Side-chain replacements in a nanobody directed at a cupin domain protein

The target was a cupin domain protein from Actinomycetes. Its site combined β-strands with neighbouring loops and presented aromatic, aliphatic and charged side chains.

Target sequence: MFVQRASEDGWVDKGARSERLLDEIYGSGYVRNLVVRLERTAQAGEEIGAHAPGTLHHVYVIEGILRTGPLNDPVELRTGDFARFPGDVPHRHESISPRVVAHLVTTLPQIRQFDPIR

Starting nanobody: QVQLVESGGGLVQAGGSLRLSCAASGSIYEIPVMGWYRQAPGKQRELVAAILESGRATYADSVKGRFTISRDNAKNTVYLQMNSLKPGDTAVYYCNLLSYRLDSYFRYWGQGTQVTVSS

A model of the two together, with the target as the first chain:
Amino acid sequence: MFVQRASEDGWVDKGARSERLLDEIYGSGYVRNLVVRLERTAQAGEEIGAHAPGTLHHVYVIEGILRTGPLNDPVELRTGDFARFPGDVPHRHESISPRVVAHLVTTLPQIRQFDPIR
Amino acid sequence: QVQLVESGGGLVQAGGSLRLSCAASGSIYEIPVMGWYRQAPGKQRELVAAILESGRATYADSVKGRFTISRDNAKNTVYLQMNSLKPGDTAVYYCNLLSYRLDSYFRYWGQGTQVTVSS
């Protein structure tokens, strides 16, 4: 069993965004499990470039209103809402409320035994 | 961007040892995963070993107990110590890393280094 207590210092500040790494697992693929905290800014949310092919983002909003998703297909999520979208296209996260807290799970597929090298 | 430089391959007799190294250079600050894959002629690429930034490692069943993966986070370098080598370990070995930057994940591959195990 792995346990991380909320009282442990695991937050990394990156300006208007803070991240807390809950866990990461490397098995048949890679899973990164974060809690993210976003502050609303006067500027549009930072554009996030395309990730490795097959990347998926799973977002659950713990608190606030979050605009997220692909640049050409964004969605607004409120507290308790969930969305899954491809992380291998340009996308953005924007805090619509003064602050957003969300659970972000990112999955990346492993290179499978049947994928040829080109 | 990021460049990977692999070294340490070569020809070795069965039962021998080799140590592979892969150094990452460029503008990288976070590398959650580093690892080694291999591909023998006519076969698909397979995972050999991977290691997280924390030091937690995963191995293919075929190499457990013989190979050891390690990393030096200060040098952004991953190593594969290969002991008790067998002819079936003959393959091109590729370094791979997963970098993390600004909410983005990127995979980088080395050019490969040949390991040949003679009987």
């Amino acid at each position: 069993m792995f346990v991380q207590r909320a009282s442990e210092d695991g937050w990394v500040d990156k300006g208007a965004r803070s991240e807390r790494l809950l866990d990461e697992i490397y098995g048949s693929g890679y899973v990164r499990n974060l809690v993210v905290r976003l502050e609303r800014t006067a500027q549009a949310g930072e554009e996030i470039g395309a990730h490795a092919p097959g990347t998926l983002h799973h977002v659950y909003v713990i608190e606030g209103i979050l605009r997220t998703g692909p640049l050409n297909d964004p969605v607004e999520l409120r507290t308790g809402d969930f969305a899954r979208f491809p992380g291998d296209v340009p996308h953005r996260h924007e805090s619509i409320s003064p602050r957003v807290v969300a659970h972000l799970v990112t999955t990346l597929p492993q290179i499978r035994q049947f994928d040829p090298i080109r | 961007q990021v460049q990977l430089v692999e070294s340490g391959g070569g020809l070795v007799q069965a039962g021998g040892s080799l140590r592979l190294s892969c150094a990452a250079s460029g503008s990288i600050y976070e590398i959650p995963v580093m690892g080694w894959y291999r591909q023998a002629p006519g076969k698909q690429r397979e995972l050999v070993a991977a290691i997280l930034e924390s030091g937690r490692a995963t191995y293919a069943d075929s190499v457990k107990g013989r190979f050891t993966i390690s990393r030096d986070n200060a040098k952004n370098t991953v190593y594969l110590q290969m002991n008790s080598l067998k002819p079936g370990d003959t393959a091109v070995y590729y370094c791979n890393l997963l970098s993390y930057r600004l909410d983005s994940y990127f995979r980088y591959w080395g050019q490969g280094t040949q390991v040949t195990v003679s009987s």

Residues are numbered sequentially along each chain, without an antibody numbering scheme. All structures were computed, and every verdict on binding rests on a prediction about the interface rather than a measurement.

Round 1. V33E and Y105M together were predicted to bind worse than the starting nanobody, the initial lead. In CDR1, V33 had packed against target Y26 and Y30. In CDR3, Y105 had lain against target R32, H51, T106 and L108. No reliable pose emerged, and either the charge beside aromatic rings or the loss of the tyrosine could have been responsible.

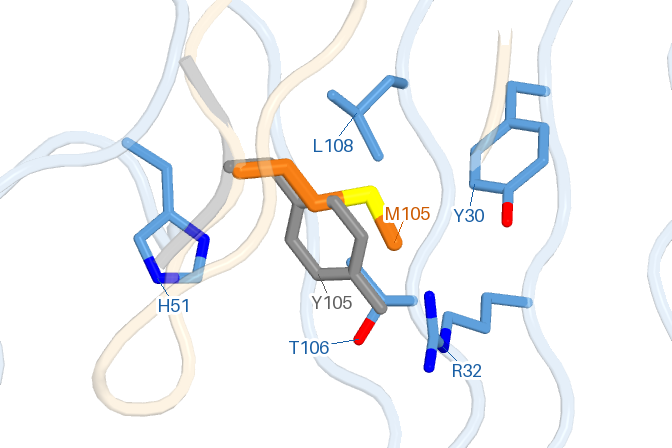
Y105M overlaid on the earlier pose near target Y30, R32, H51, T106 and L108, with the old side chain gray, the new orange and the target blue. In every panel, a dashed line is a polar contact in that particular model; a bond that most other predictions lack is treated as absent in the text.

Round 2. L52Y, in CDR2, came out behind in the prediction. The leucine had rested on target E24 and Y26. The variant could not be placed with confidence, so crowding by the larger ring remained a conjecture.

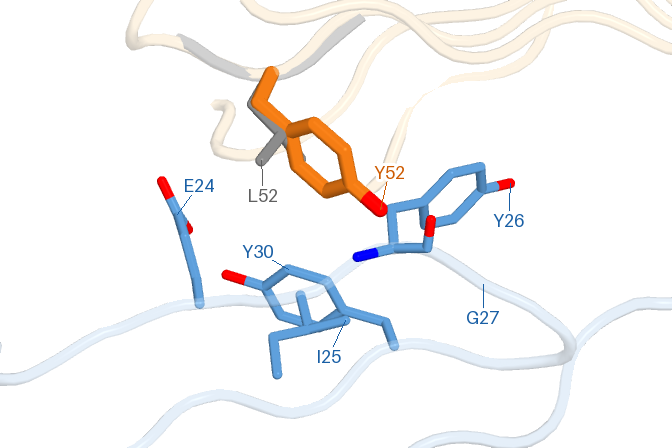
L52Y overlaid on the earlier pose near target E24, I25, Y26, G27 and Y30.

Round 3. L52A was also expected to reduce affinity, and its pose was likewise uncertain. Alanine probably offered too little surface to target E24 and Y26. With both a larger and a smaller residue disfavored, leucine appeared to be a good fit.

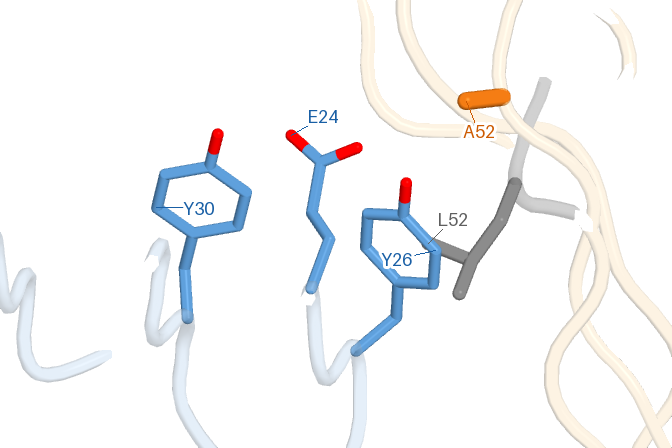
L52A with target E24, Y26 and Y30.

Round 4. The combination of L52N, R56H, Y100F and R107T was predicted to bind worse. Besides the leucine, it replaced R56, which had formed a salt bridge with target D23, and the CDR3 residues Y100 and R107, which had hydrogen-bonded to target E19 and the P109 backbone, respectively. Without a dependable pose, no replacement could be singled out.

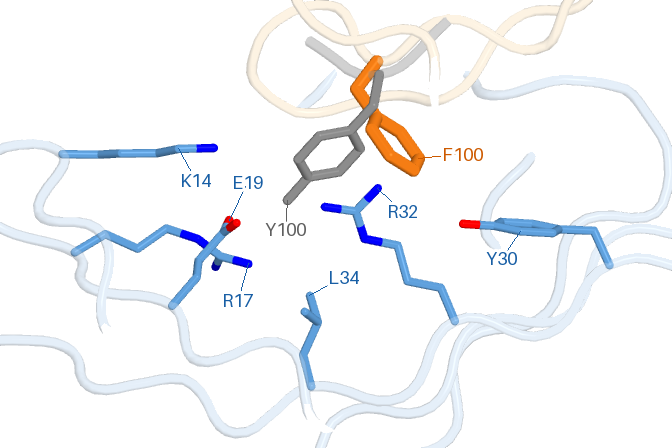
Y100F overlaid on the earlier pose near target K14, R17, E19, Y30, R32 and L34.

Round 5. P32W with A50W fell behind the current lead in the prediction. P32 in CDR1 had only grazed target E24, Y30 and R32, while A50 in CDR2 had sat against target Y26. There may have been too little room for tryptophan at one or both positions, but no trustworthy pose was obtained.

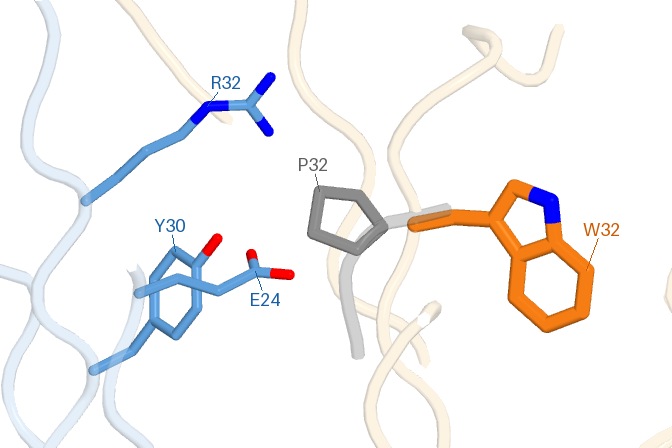
P32W overlaid on the earlier pose near target E24, Y30 and R32.

Round 6. R107Y was expected to enhance affinity greatly and became the current lead. The arginine had touched target A52 and hydrogen-bonded to the P109 backbone. Tyrosine gave up that bond, kept A52 and added packing on target L108 and I111. This nonpolar patch apparently suited an aromatic ring better than a charged group.

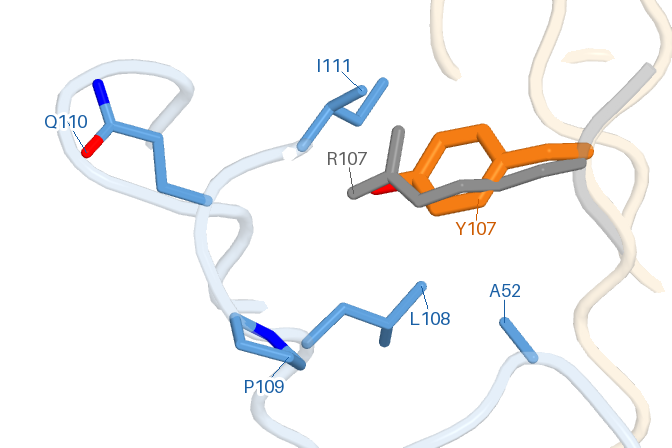
R107Y with target A52, L108, P109, Q110 and I111.

Round 7. R101Y and S104H, both in CDR3, came out ahead in the prediction and were carried forward. Position 101 had little contact before or after. In the preceding lead, S104 had only brushed target I48, G49 and H51, whereas histidine packed on H51 and H91 and hydrogen-bonded to H51. Binder D103 also gained contacts with target H91 and H93. A fuller fit among these histidines was a plausible cause, although neither replacement was tested alone.

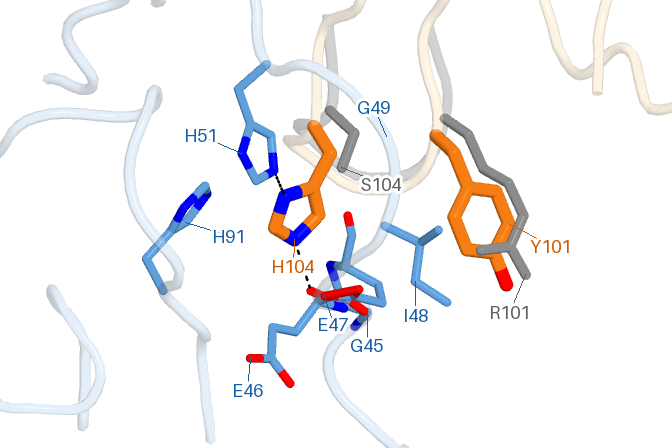
S104H and R101Y with target G45 to G49, H51 and H91.

Round 8. Y100F with L102I was predicted to bind far worse. Phenylalanine, lacking the hydroxyl, lost the hydrogen bonds to target R17 and E19 but still packed on R32. Isoleucine lost the leucine's packing on target R17, and binder H104 lost its bond to target H51. Either replacement might have unsettled CDR3.

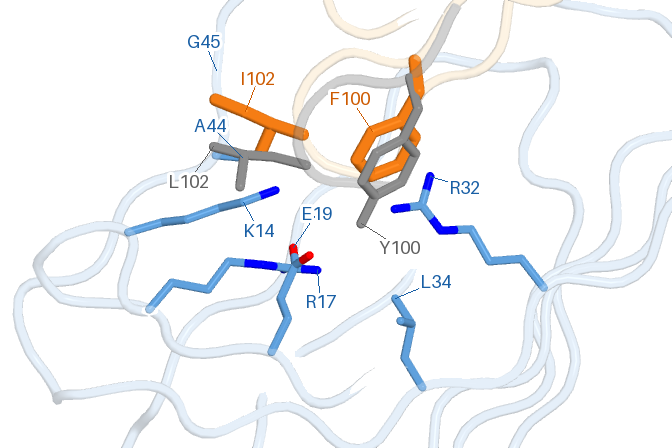
Y100F and L102I with target K14, R17, E19, R32, L34, A44 and G45.

Round 9. V33I and Y105M were together expected to reduce affinity. Isoleucine met target Y26 and Y30 as valine had. Methionine retained the tyrosine's packing on target R32, T106 and L108 and its backbone bond with A52, while exchanging H57 for Y30 and H51. The backbone of binder D103 switched partners from target H57 and H91 to H51. With so much preserved, the contacts did not clearly explain the decline.

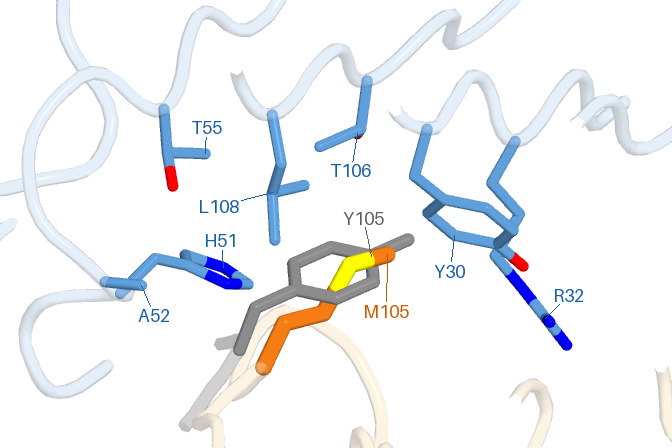
Y105M with target Y30, R32, H51, A52, T55, T106 and L108.

Round 10. V33L with Y100V was predicted to bind better, giving a new lead. Leucine kept target Y26 but left Y30, against which binder P32 now packed, and framework Q44 engaged target Q113. V100 scarcely reached target R32 and lacked the tyrosine's hydrogen bonds to R17 and E19. Those bonds were thus dispensable here, which cautioned against blaming their loss alone for round 8. The source of the gain remained unresolved.

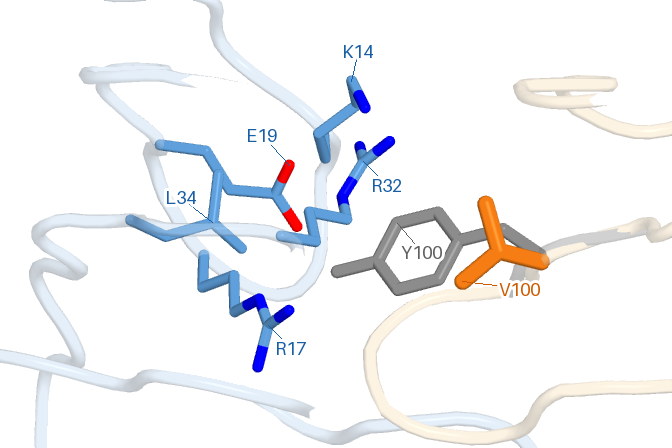
Y100V with target K14, R17, E19, R32 and L34.

Round 11. R56S, A57E and T58N in CDR2, with F106E in CDR3, came out ahead in the prediction and were all retained. S56 lost the arginine's bond to the target E24 backbone, and position 57 still made no stable contact. N58 packed on target Y26, whose backbone the threonine had hydrogen-bonded. F106 had covered target E47, G49, A50 and H51, but glutamate touched only H51. Elsewhere, binder V100, L102 and D103 gained packing on target R32, K14 and I48, respectively, so the benefit may have been indirect.

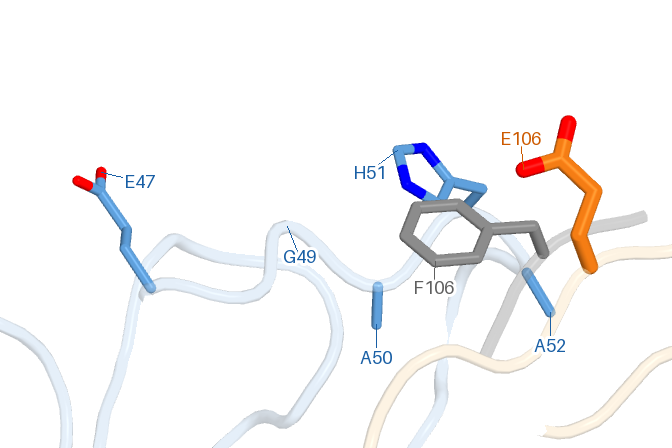
F106E with target E47, G49, A50, H51 and A52.

Round 12. E106K left predicted affinity essentially unchanged and was not adopted. Lysine lost the glutamate's contact with target H51, which now hydrogen-bonded to the backbone of binder D103 instead of to H104. Tolerance of a charge reversal suggested that the acid at position 106 contributed little.

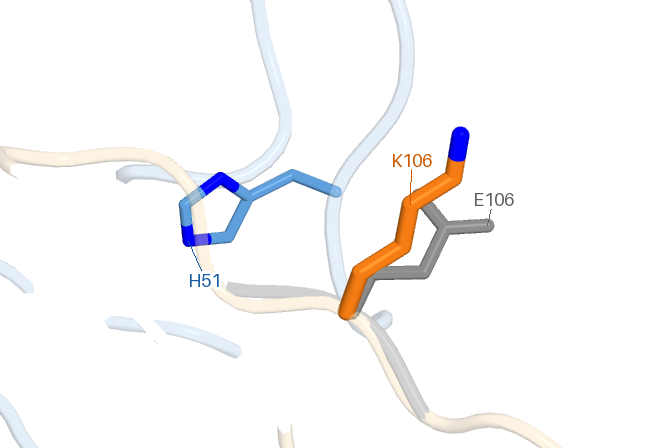
E106K with target H51.

Round 13. L52D and E106T were expected to reduce affinity sharply. L52 had packed on target I25, Y26 and Y30, and E106 on H51, but neither new residue held a contact. Since position 106 had tolerated losing its contact, the likelier cause was aspartate, which removed nonpolar packing and brought negative charge near target E24.

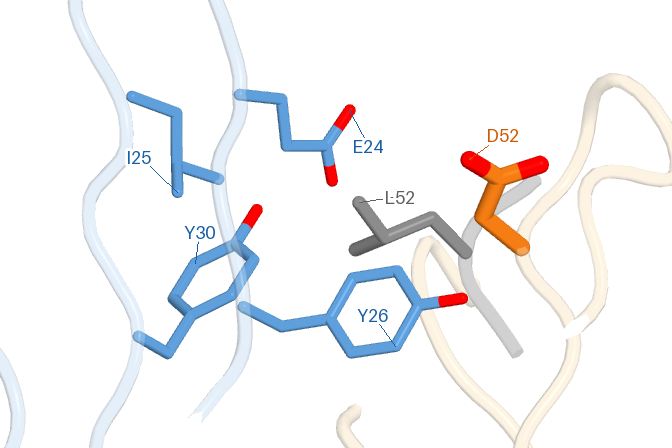
L52D with target E24, I25, Y26 and Y30.

Round 14. L98Y with E106V came out far behind in the prediction. Tyrosine, in CDR3, met target Y30 and L108 as leucine had, while valine touched target A50 instead of H51. Binder V100 lost its packing on target R32. The bulkier ring may have displaced its neighbours, but the contacts offered no clear explanation.

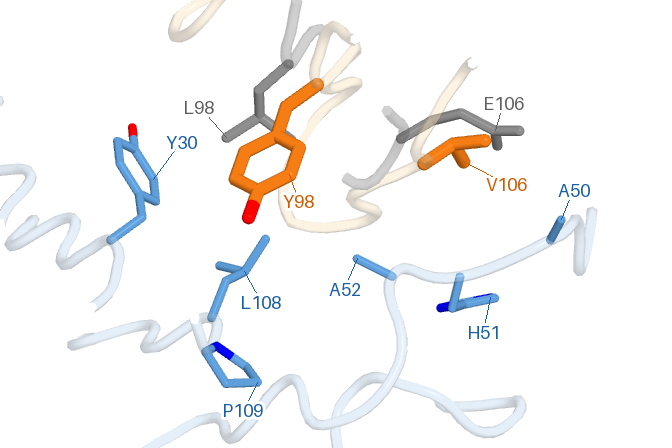
L98Y and E106V with target Y30, A50, H51, A52, L108 and P109.

Round 15. L33V with D103E was predicted to bind worse. Valine regained target Y30, but binder L52 lost target I25 and Y30. Glutamate preserved the aspartate's salt bridge with target R17 and hydrogen bonds to H91 and H93. It added packing on L104 but lost I48 and the bond to H57. The longer acid may have fitted less well, although the reversion at position 33 could also have been responsible.

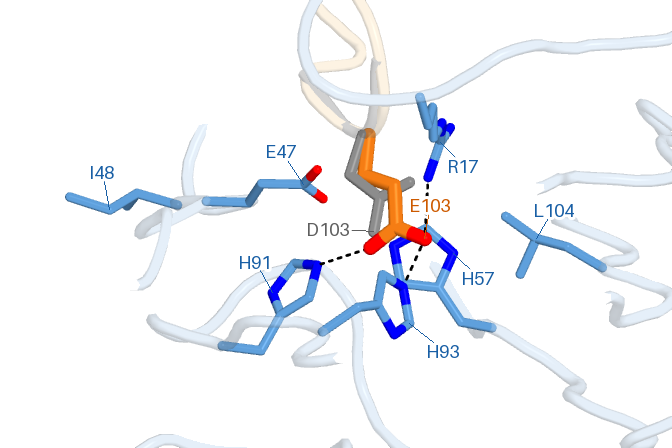
D103E with target R17, E47, I48, H57, H91, H93 and L104.

Round 16. E53P and N58Q, both in CDR2, were expected to reduce affinity substantially. Proline replaced a like-charge approach to target E24 with packing, and glutamine kept the contact with target Y26 while adding a hydrogen bond to its backbone. However, binder E30 lost its salt bridge with target R32, and P32 left target Y30. Proline's rigid backbone may have shifted the adjacent CDR1, outweighing the local gains.

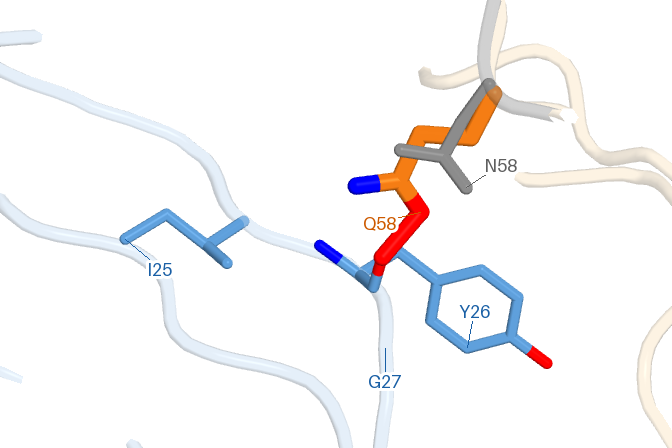
N58Q near target I25, Y26 and G27, with the old binder overlaid on the new pose.

The best design overall came from round 11 and carried V33L, R56S, A57E, T58N, Y100V, R101Y, S104H, F106E and R107Y. It was predicted to bind far better than the starting nanobody, with a confidently modelled interface.

Final nanobody: QVQLVESGGGLVQAGGSLRLSCAASGSIYEIPLMGWYRQAPGKQRELVAAILESGSENYADSVKGRFTISRDNAKNTVYLQMNSLKPGDTAVYYCNLLSVYLDHYEYYWGQGTQVTVSS

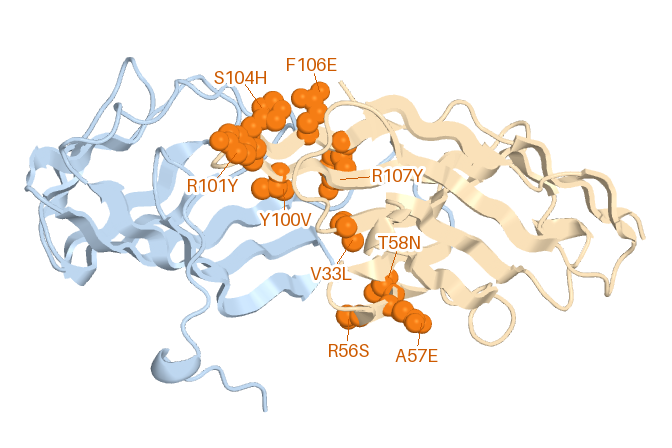
The final complex, with the target pale blue, the binder pale orange and side chains differing from the start as orange spheres.

The predictions favored nonpolar coverage of this target joined to a compact polar network. The clearest preferences were tyrosine at binder position 107, against target A52, L108 and I111, and leucine at 52, against target I25, Y26 and Y30. Binder L33, A50, L98 and Y105 extended this packing, although they were varied only in combination. For the polar part, the favored designs placed aspartate at 103, among target R17, H57, H91 and H93, and histidine at 104, beside target H51. Position 100 accepted a small nonpolar residue, and position 106 either charge. The predictions argued against enlarging, shortening or charging residue 52 and, less certainly, against added bulk at 32, 50 or 98, proline at 53, isoleucine at 102, glutamate at 103 and methionine at 105.